# Mutating a minibinder against a DUF7344 domain-containing protein

The binder covers a mostly helical surface of a DUF7344 domain-containing protein from Halovivax. Segments from both ends of the target chain form a patch of valines, leucines and a tryptophan, edged by charged side chains.

Target sequence: MPETVVDGDGSTVWRLLGEPRRHHVLRHLDDTGETTTADLSRAITEYCDGDDEQVRLALRHVDVPKLADADVLEYDPERDRIEPTPRVETLCAVLDAVDERLE

Starting minibinder, 93 residues: SPEEEKLKKELIKLFKELVEAIRKKRATGGGAEEVKEARSKAVDKAIEFAKEIGVDPKEFALQVLLTALFAVLFEGGDAEEVMKEVLEEVMSQ

Predicted starting complex, target first:
């Protein structure tokens, strides 16, 4: 088994949650609950390279599928509907605790 | 350094305590304050460790704790082994 829990080279757990962009996705999900890729892109584009259309395509093809595979969210591409799972609250509690100390 | 190794061991210990508190809360429905306290201690220690090794405390604490917590709680990894691996990876970058 060559794959580790943490790997800097590929689509590992490290790359899933080590990306600052995905912290913004988690925060938006925790704040709003059910959302869409359109709403997500508008919320996070200022933190990303590219315009809203490019960010939305990246969310739809990369970030959302990876987070869905990790059961952080549920994604219905036909309806463009994204629903957080309870895992979001657990992860966001860490985000909040860090922010409280390092504002 | 001796201080770095001390802080690393303390962070691993506090992370294990956080995992245990979260698992206990899931099993019993109680203990929210214990989880909050354990999370605070782990975050404080991660920030202290980051400052000792000279890296950005916010980026370090988030990367380390989010990645390790996900791997242990949602992927079934061992808390001590996961944290050691995460720290090695983050510090090598």
């Amino acid at each position: 088994m060559p794959e580790t829990v943490v790997d800097g080279d590929g689509s590992t757990v490290w790359r899933l949650l080590g990306e600052p962009r995905r912290h913004h996705v988690l925060r938006h999900l925790d704040d709003t609950g059910e959302t869409t890729t359109a709403d997500l892109s508008r919320a996070i584009t200022e933190y990303c390279d590219g315009d809203d259309e490019q960010v939305r395509l990246a969310l739809r093809h990369v970030d959302v599928p990876k987070l869905a595979d990790a059961d952080v969210l549920e994604y219905d591409p036909e309806r463009d509907r994204i629903e957080p799972t309870p895992r979001v609250e657990t992860l966001c509690a860490v985000l909040d605790a860090v922010d409280e100390r390092l504002e | 350094s001796p201080e770095e190794e001390k802080l690393k061991k303390e962070l691993i210990k506090l992370f294990k305590e956080l995992v245990e508190a979260i698992r206990k809360k899931r099993a019993t429905g109680g203990g929210a304050e214990e989880v909050k306290e354990a999370r605070s201690k782990a975050v404080d220690k991660a920030i202290e460790f980051a400052k000792e090794i000279g890296v950005d405390p916010k980026e370090f604490a988030l990367q380390v704790l989010l990645t390790a917590l996900f791997a242990v709680l949602f992927e079934g990894g061992d808390a001590e082994e996961v944290m050691k691996e995460v720290l090695e990876e983050v510090m090598s970058q």

Binder helix 3 lies across the patch, helix 2 meets the target around A97 and R101, and helix 4 reaches target V5, V6 and W14. All structures here are predicted, and every judgment of binding is computed from them rather than measured. Each round mutates the parent sequence, the best binder so far.

## Round 1: L69->Y

Binder L69, in helix 3, only grazes target T90 and V94. The binder with L69->Y is predicted to underperform the parent sequence by a wide margin. No reliable pose emerges, perhaps because tyrosine is too bulky here.

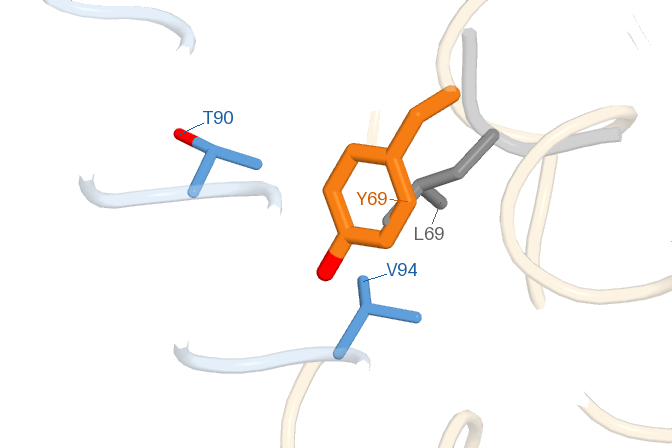
L69->Y near target T90 and V94, with the old side chain gray, the new one orange and target residues blue. These views use one predicted model apiece and draw its polar contacts as dashes; only those that persist from model to model count as bonds in the text.

## Round 2: K58->R/E81->K/E88->K

Binder K58, in helix 3, touches target V98 and L102 and forms a salt bridge with D99. Binder E81 and E88, in helix 4, have no steady partners. The predicted result is an improvement, and all three mutations are kept.

R58 retains the bridge and hydrogen-bonds to the backbone of target L102. K81 pairs with target E3, while K88 stays free. Either new interaction could explain the gain.

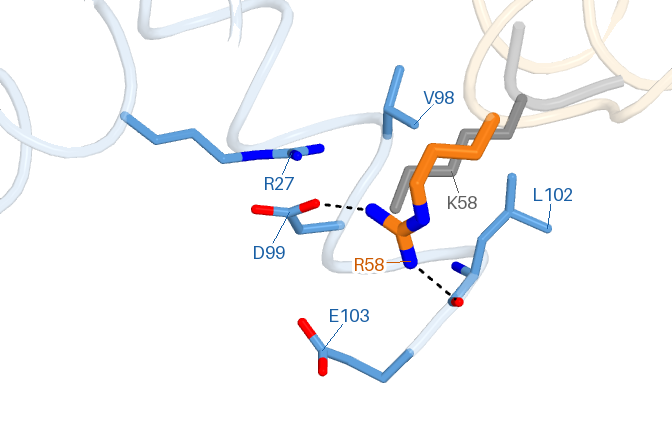
K58->R beside target V98, D99 and L102.

## Round 3: F74->G/E75->D/E85->G

In helix 3, F74 rests against target R87, T90 and L91, and E75 against target G8. In helix 4, E85 hydrogen-bonds to the backbone of target G10, near the like-charged D9. According to the model, these mutations likely diminish binding greatly.

The pose shifts, G74 only brushes target R87, and the other two positions disengage. Glycine may cost both packing and helix stability.

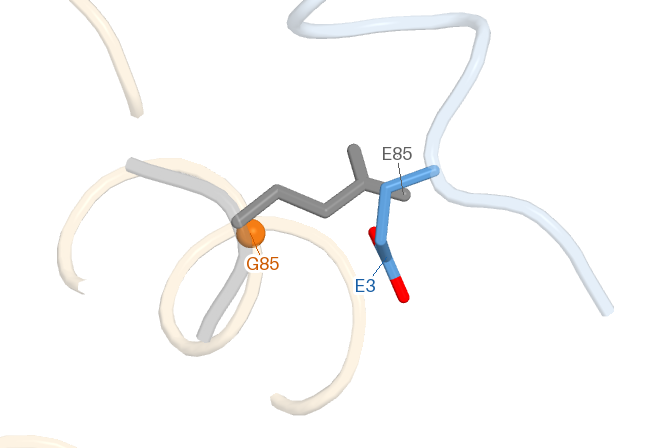
E85->G and target E3, with the old binder laid onto the new pose.

## Round 4: Q63->R

Q63, in helix 3, touches target W14 and hydrogen-bonds to the backbone of G18. The binder bearing Q63->R is expected to engage the target less tightly than the parent sequence does.

R63 touches target G18 without that bond, and the shifted helix loses contacts with target V13, L16 and H23. These losses probably account for the decline.

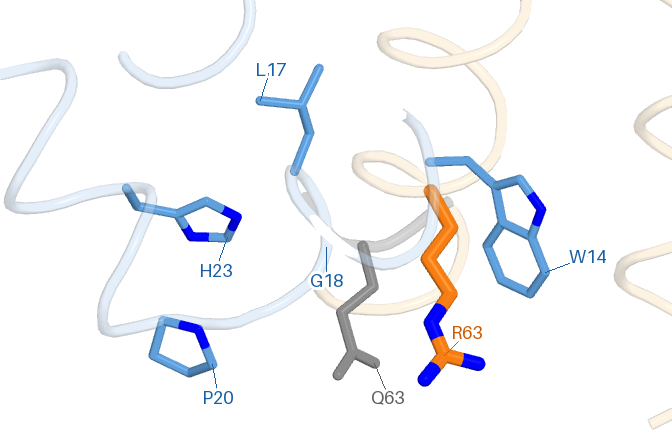
Q63->R near target W14 and G18.

## Round 5: F70->W

Binder F70, in helix 3, occupies a hydrophobic pocket of target V13, L16, L17, A70 and V72. The binder with F70->W is predicted to underperform the parent sequence.

W70 trades target L17 for L91, and binder Q63 loses its backbone hydrogen bond. In this sequence, the larger ring seems to fit at its neighbors' expense.

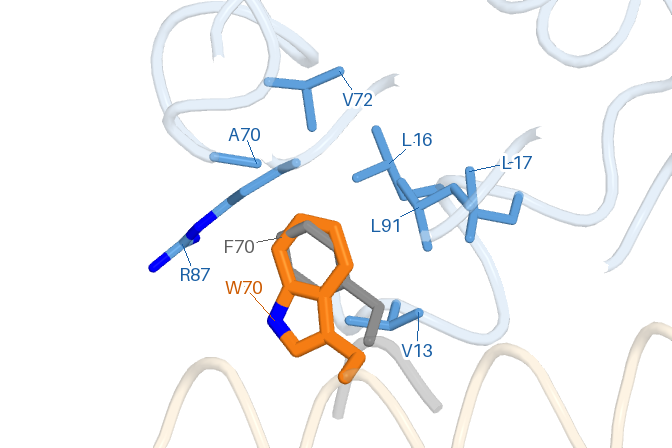
F70->W among target V13, L16, L17 and L91.

## Round 6: R58->Y/F70->L/Q93->A

R58 holds target D99 and L102, F70 fills the pocket, and the binder's terminal Q93 touches target W14. The computed result is a large setback.

In a shifted pose, Y58 replaces the salt bridge with a hydrogen bond, L70 reaches only target L91, and A93 has no lasting contact. Lost charge and poorer packing may both contribute.

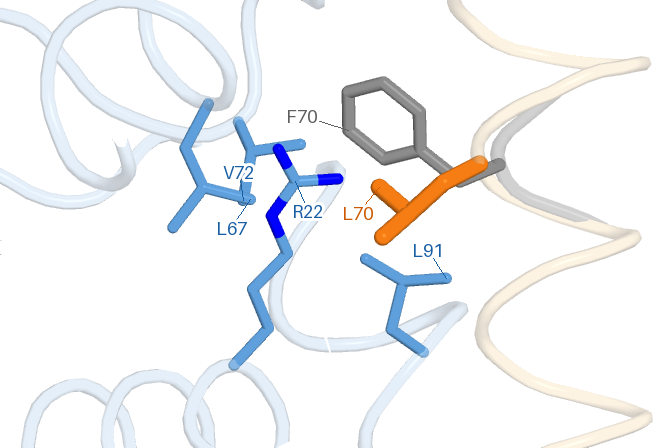
F70->L near target V72 and L91, with the old binder laid onto the new pose.

## Round 7: E59->I/L69->F/F70->L

Along helix 3, E59 grazes target P20, L69 grazes target T90 and V94, and F70 sits in the pocket. The model suggests that these mutations sharply weaken binding.

The binder moves, placing I59 against target G18 and P20 and F69 against target V94, but L70 keeps only target V13. The added contacts may not compensate for an underfilled pocket.

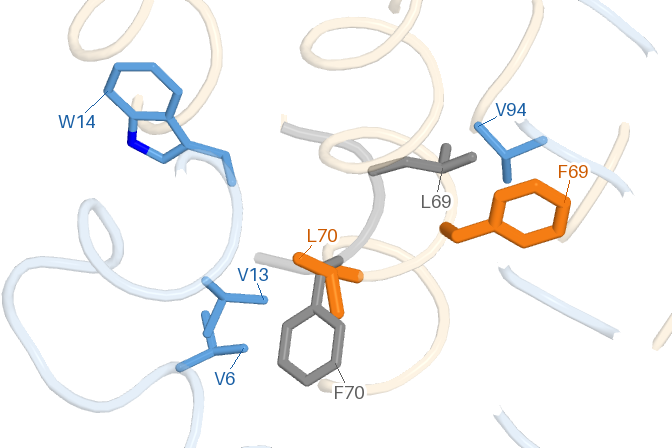
F70->L and L69->F near target V13 and V94, with the old binder laid onto the new pose.

## Round 8: R58->F/L66->I/E75->F

R58 pairs with target D99, L66 in mid-helix 3 contacts target H23, L91 and V94, and E75 touches target G8. This variant is expected to bind far less tightly than the parent sequence.

It cannot be placed with confidence. Phenylalanine cannot form a salt bridge, and beta-branched isoleucine may fit poorly.

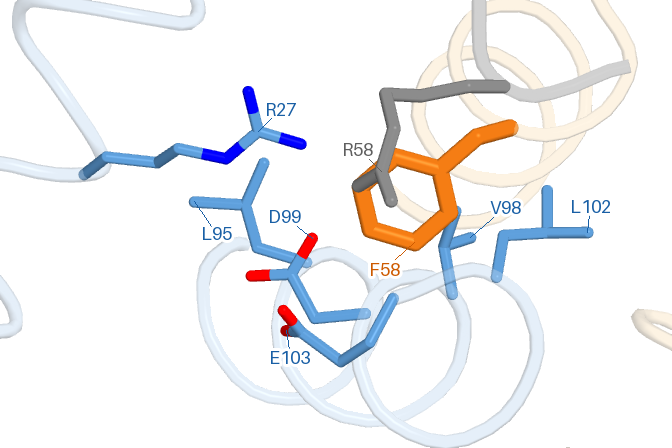
R58->F near target D99 and L102, with the variant laid onto the parent's pose.

## Round 9: R58->D/A71->M/E85->K

R58 bridges to target D99, A71 in helix 3 touches target V13, and E85 bonds to the backbone of target G10. The mutant is predicted to fall far short of the parent sequence.

No dependable pose is found. Repulsion between binder D58 and target D99 is one possible cause.

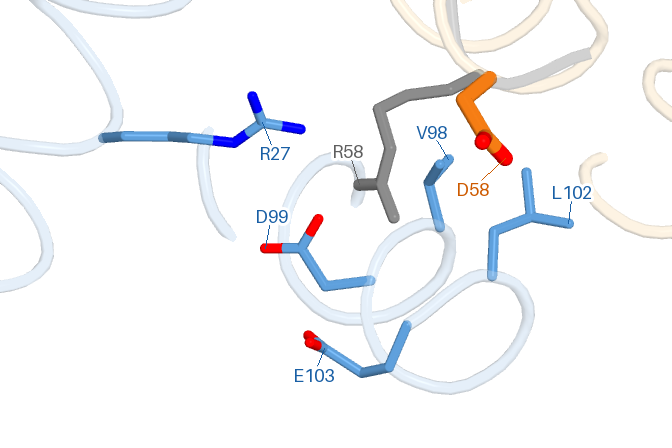
R58->D near target R27 and D99, with the variant laid onto the parent's pose.

## Round 10: A71->L

The methyl group of A71 rests on target V13. The modelled result of A71->L is a large setback.

L71 finds no steady partner, and the pose shifts, costing helix 2 contacts with target A93, V94 and R101. Leucine apparently does not suit the way this parent sits.

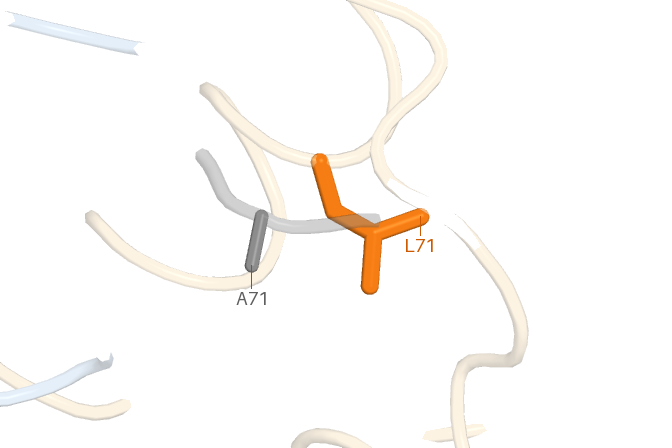
A71->L, with the old binder laid onto the new pose.

## Round 11: R39->V/D44->E/R58->Y

In helix 2, R39 lies along target A93, V94 and A97, and D44 pairs with target R101. R58 pairs with target D99. By the model's account, these mutations likely diminish binding severely.

The pose is too uncertain to interpret, although valine's shorter reach and the lost charge at position 58 are plausible causes.

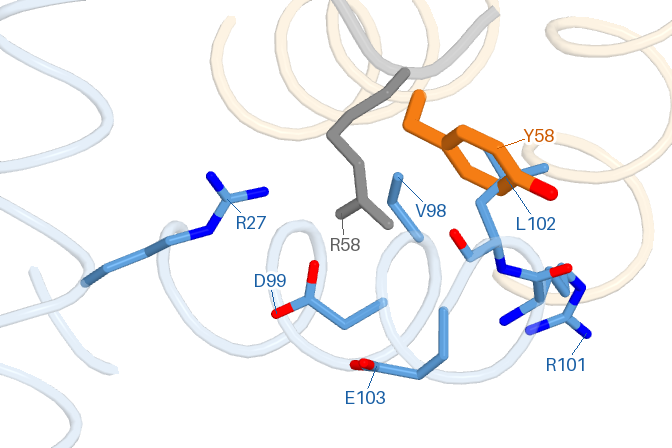
R58->Y near target D99 and L102, with the variant laid onto the parent's pose.

## Round 12: S40->E/Q63->R/F70->W

S40, in helix 2, hydrogen-bonds to target R101, Q63 contacts target W14 and G18, and F70 fills the pocket. This binder is predicted to engage the target more tightly than the parent sequence does, and replaces it.

In a shifted pose, E40 forms a salt bridge with target R101 despite the nearby target E100, and R63 lies against target W14. W70 keeps the whole pocket and adds target L91. Q63->R and F70->W each fare worse alone, so the gain appears to depend on E40 or on the combination.

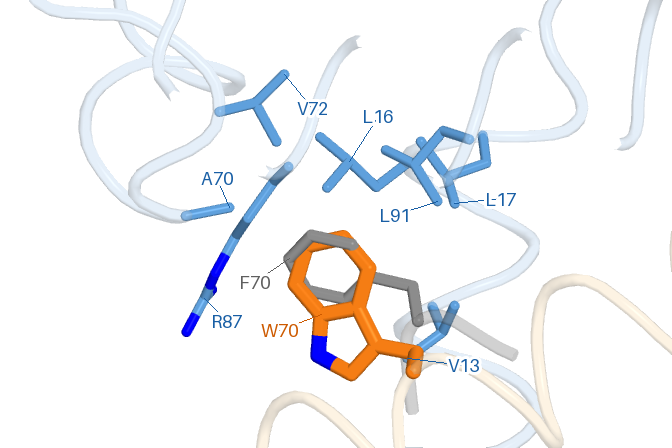
F70->W among target V13, L16, L17, V72 and L91.

## Round 13: E40->L/R58->I/R63->I

E40 and R58 pair with target R101 and D99, respectively, and R63 touches target W14. The mutant is predicted to underperform the parent sequence badly.

No convincing pose remains, possibly because aliphatic side chains can maintain neither salt bridge.

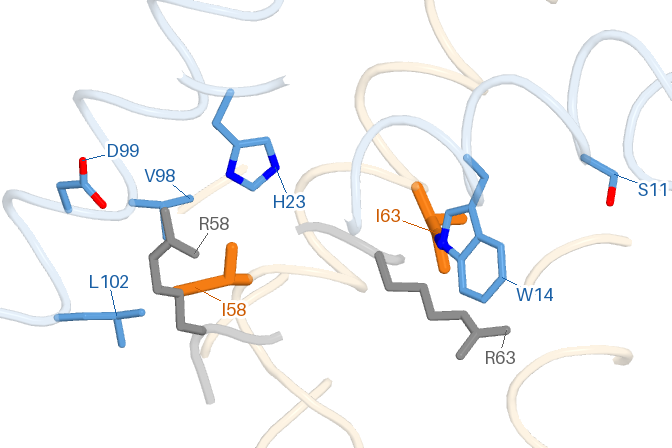
R58->I and R63->I with target W14, D99 and L102.

## Round 14: A71->L

In the current parent sequence, A71 has no steady target contact. The predicted result is an improvement, and L71 is carried forward.

Leucine nestles against target D9 and V13, and binder E89 gains a hydrogen bond to target S11. The shift in round 12 probably opens room that is unavailable in round 10.

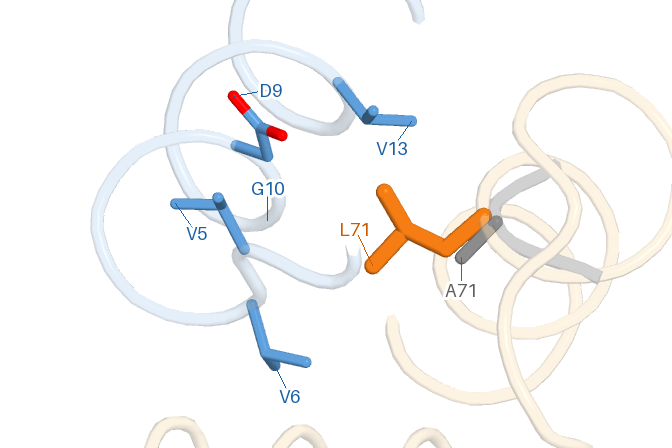
A71->L beside target D9 and V13.

## Round 15: F74->Y

F74 contacts target R87, T90 and L91. According to the model, F74->Y likely has little effect on binding, so F74 stays.

Y74 keeps only target R87, but new packing by binder I47 and W70 may offset the loss.

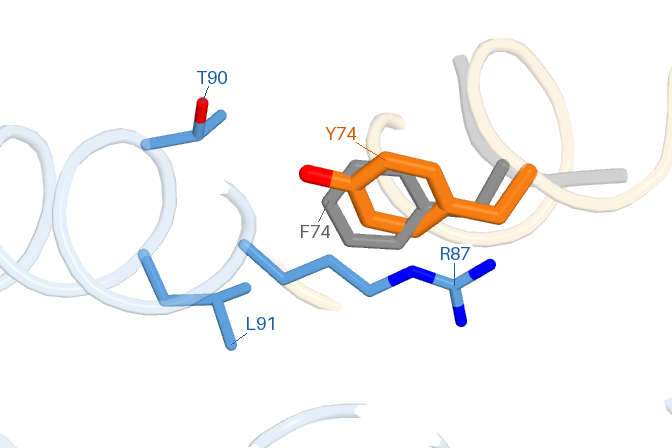
F74->Y beside target R87, T90 and L91.

## Round 16: V86->I

V86, in helix 4, now has no lasting target contact. The binder bearing V86->I is expected to engage the target far less tightly than the parent sequence does.

I86 has no partner either, yet the pose shifts and helix 2 loses packing. Contacts at position 86 do not explain this result.

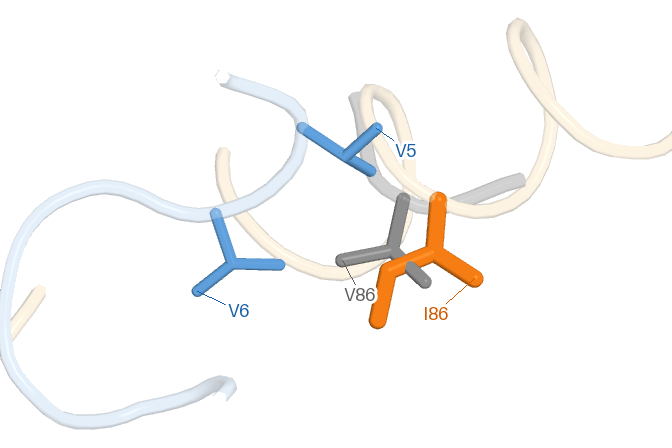
V86->I near target V5 and V6, with the old binder laid onto the new pose.

## Round 17: E40->K

E40 forms a salt bridge with target R101. The binder with E40->K is predicted to roughly match the parent sequence, which is retained.

K40 makes no steady contact, suggesting that this bridge is dispensable.

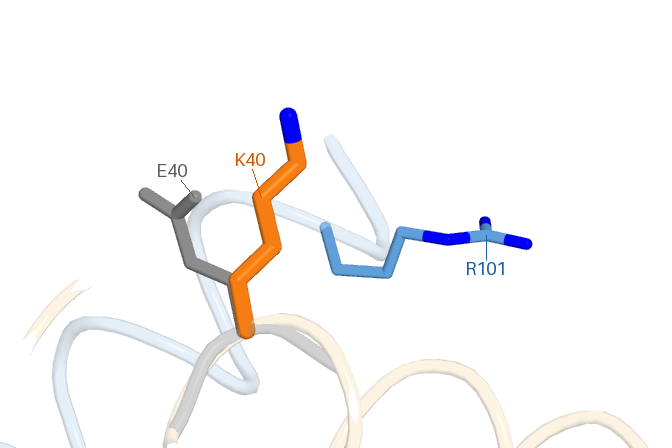
E40->K near target R101.

## Round 18: D44->Q

D44 also pairs with target R101. The computed result is an essentially neutral change, and D44 stays.

Q44 still touches target R101, but the bridges from positions 40 and 44 both disappear. Packing on this arginine, now joined by binder I47, may suffice.

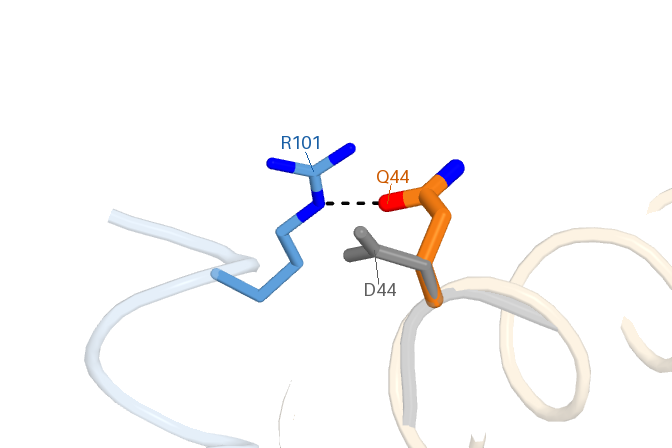
D44->Q beside target R101.

## Round 19: L71->K

L71 contacts target D9 and V13. The model suggests that L71->K leaves binding about the same, so leucine remains.

K71 touches target D9 and hydrogen-bonds to the backbone of G8, perhaps balancing the lost hydrophobic contact.

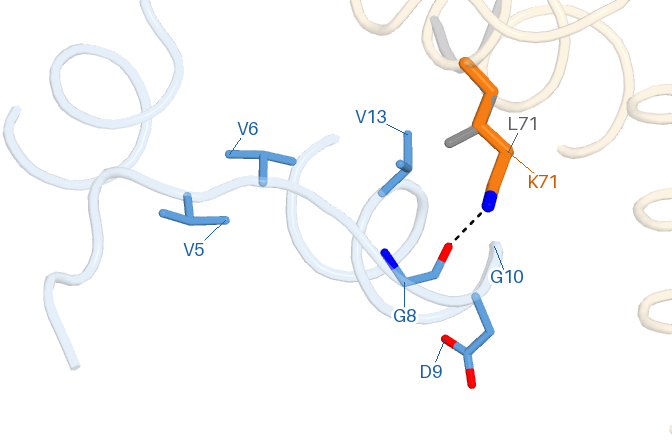
L71->K near target G8, D9 and V13.

## The final design

The best design carries S40->E/K58->R/Q63->R/F70->W/A71->L/E81->K/E88->K. It is predicted to bind far better than the starting design, with a confidently modelled interface.

Final sequence: SPEEEKLKKELIKLFKELVEAIRKKRATGGGAEEVKEAREKAVDKAIEFAKEIGVDPREFALRVLLTALWLVLFEGGDAEKVMKEVLKEVMSQ

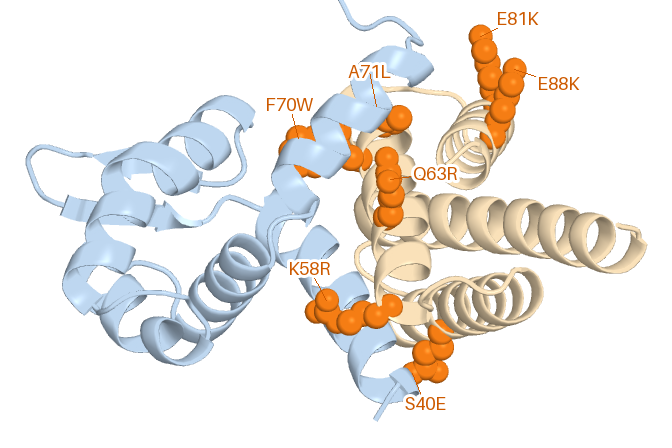
The final complex, with the target pale blue, the binder pale orange and the mutated side chains as orange spheres.

## What this target wants from a binder

The predictions favor a hydrophobic face on binder helix 3, built from L62, L66, an aromatic ring at 74 and another at 70 in the pocket around target V13, L16 and L17. Tryptophan at 70 is favored in the company of E40 and R63, and in that setting position 71 accepts leucine or lysine.

At the edge, they favor a positive residue at binder position 58, here arginine, facing target D99. Every variant lacking that charge fares far worse, although each carries other mutations too. Binder R39, V43 and I47 supply packing along the target's last helix, whereas the salt bridges to target R101 appear optional.

The predictions argue against tyrosine at binder position 69 and isoleucine at 86. Less certainly, because they are tested only in combinations, leucine at 70 and glycines at 74 and 85 are also best avoided.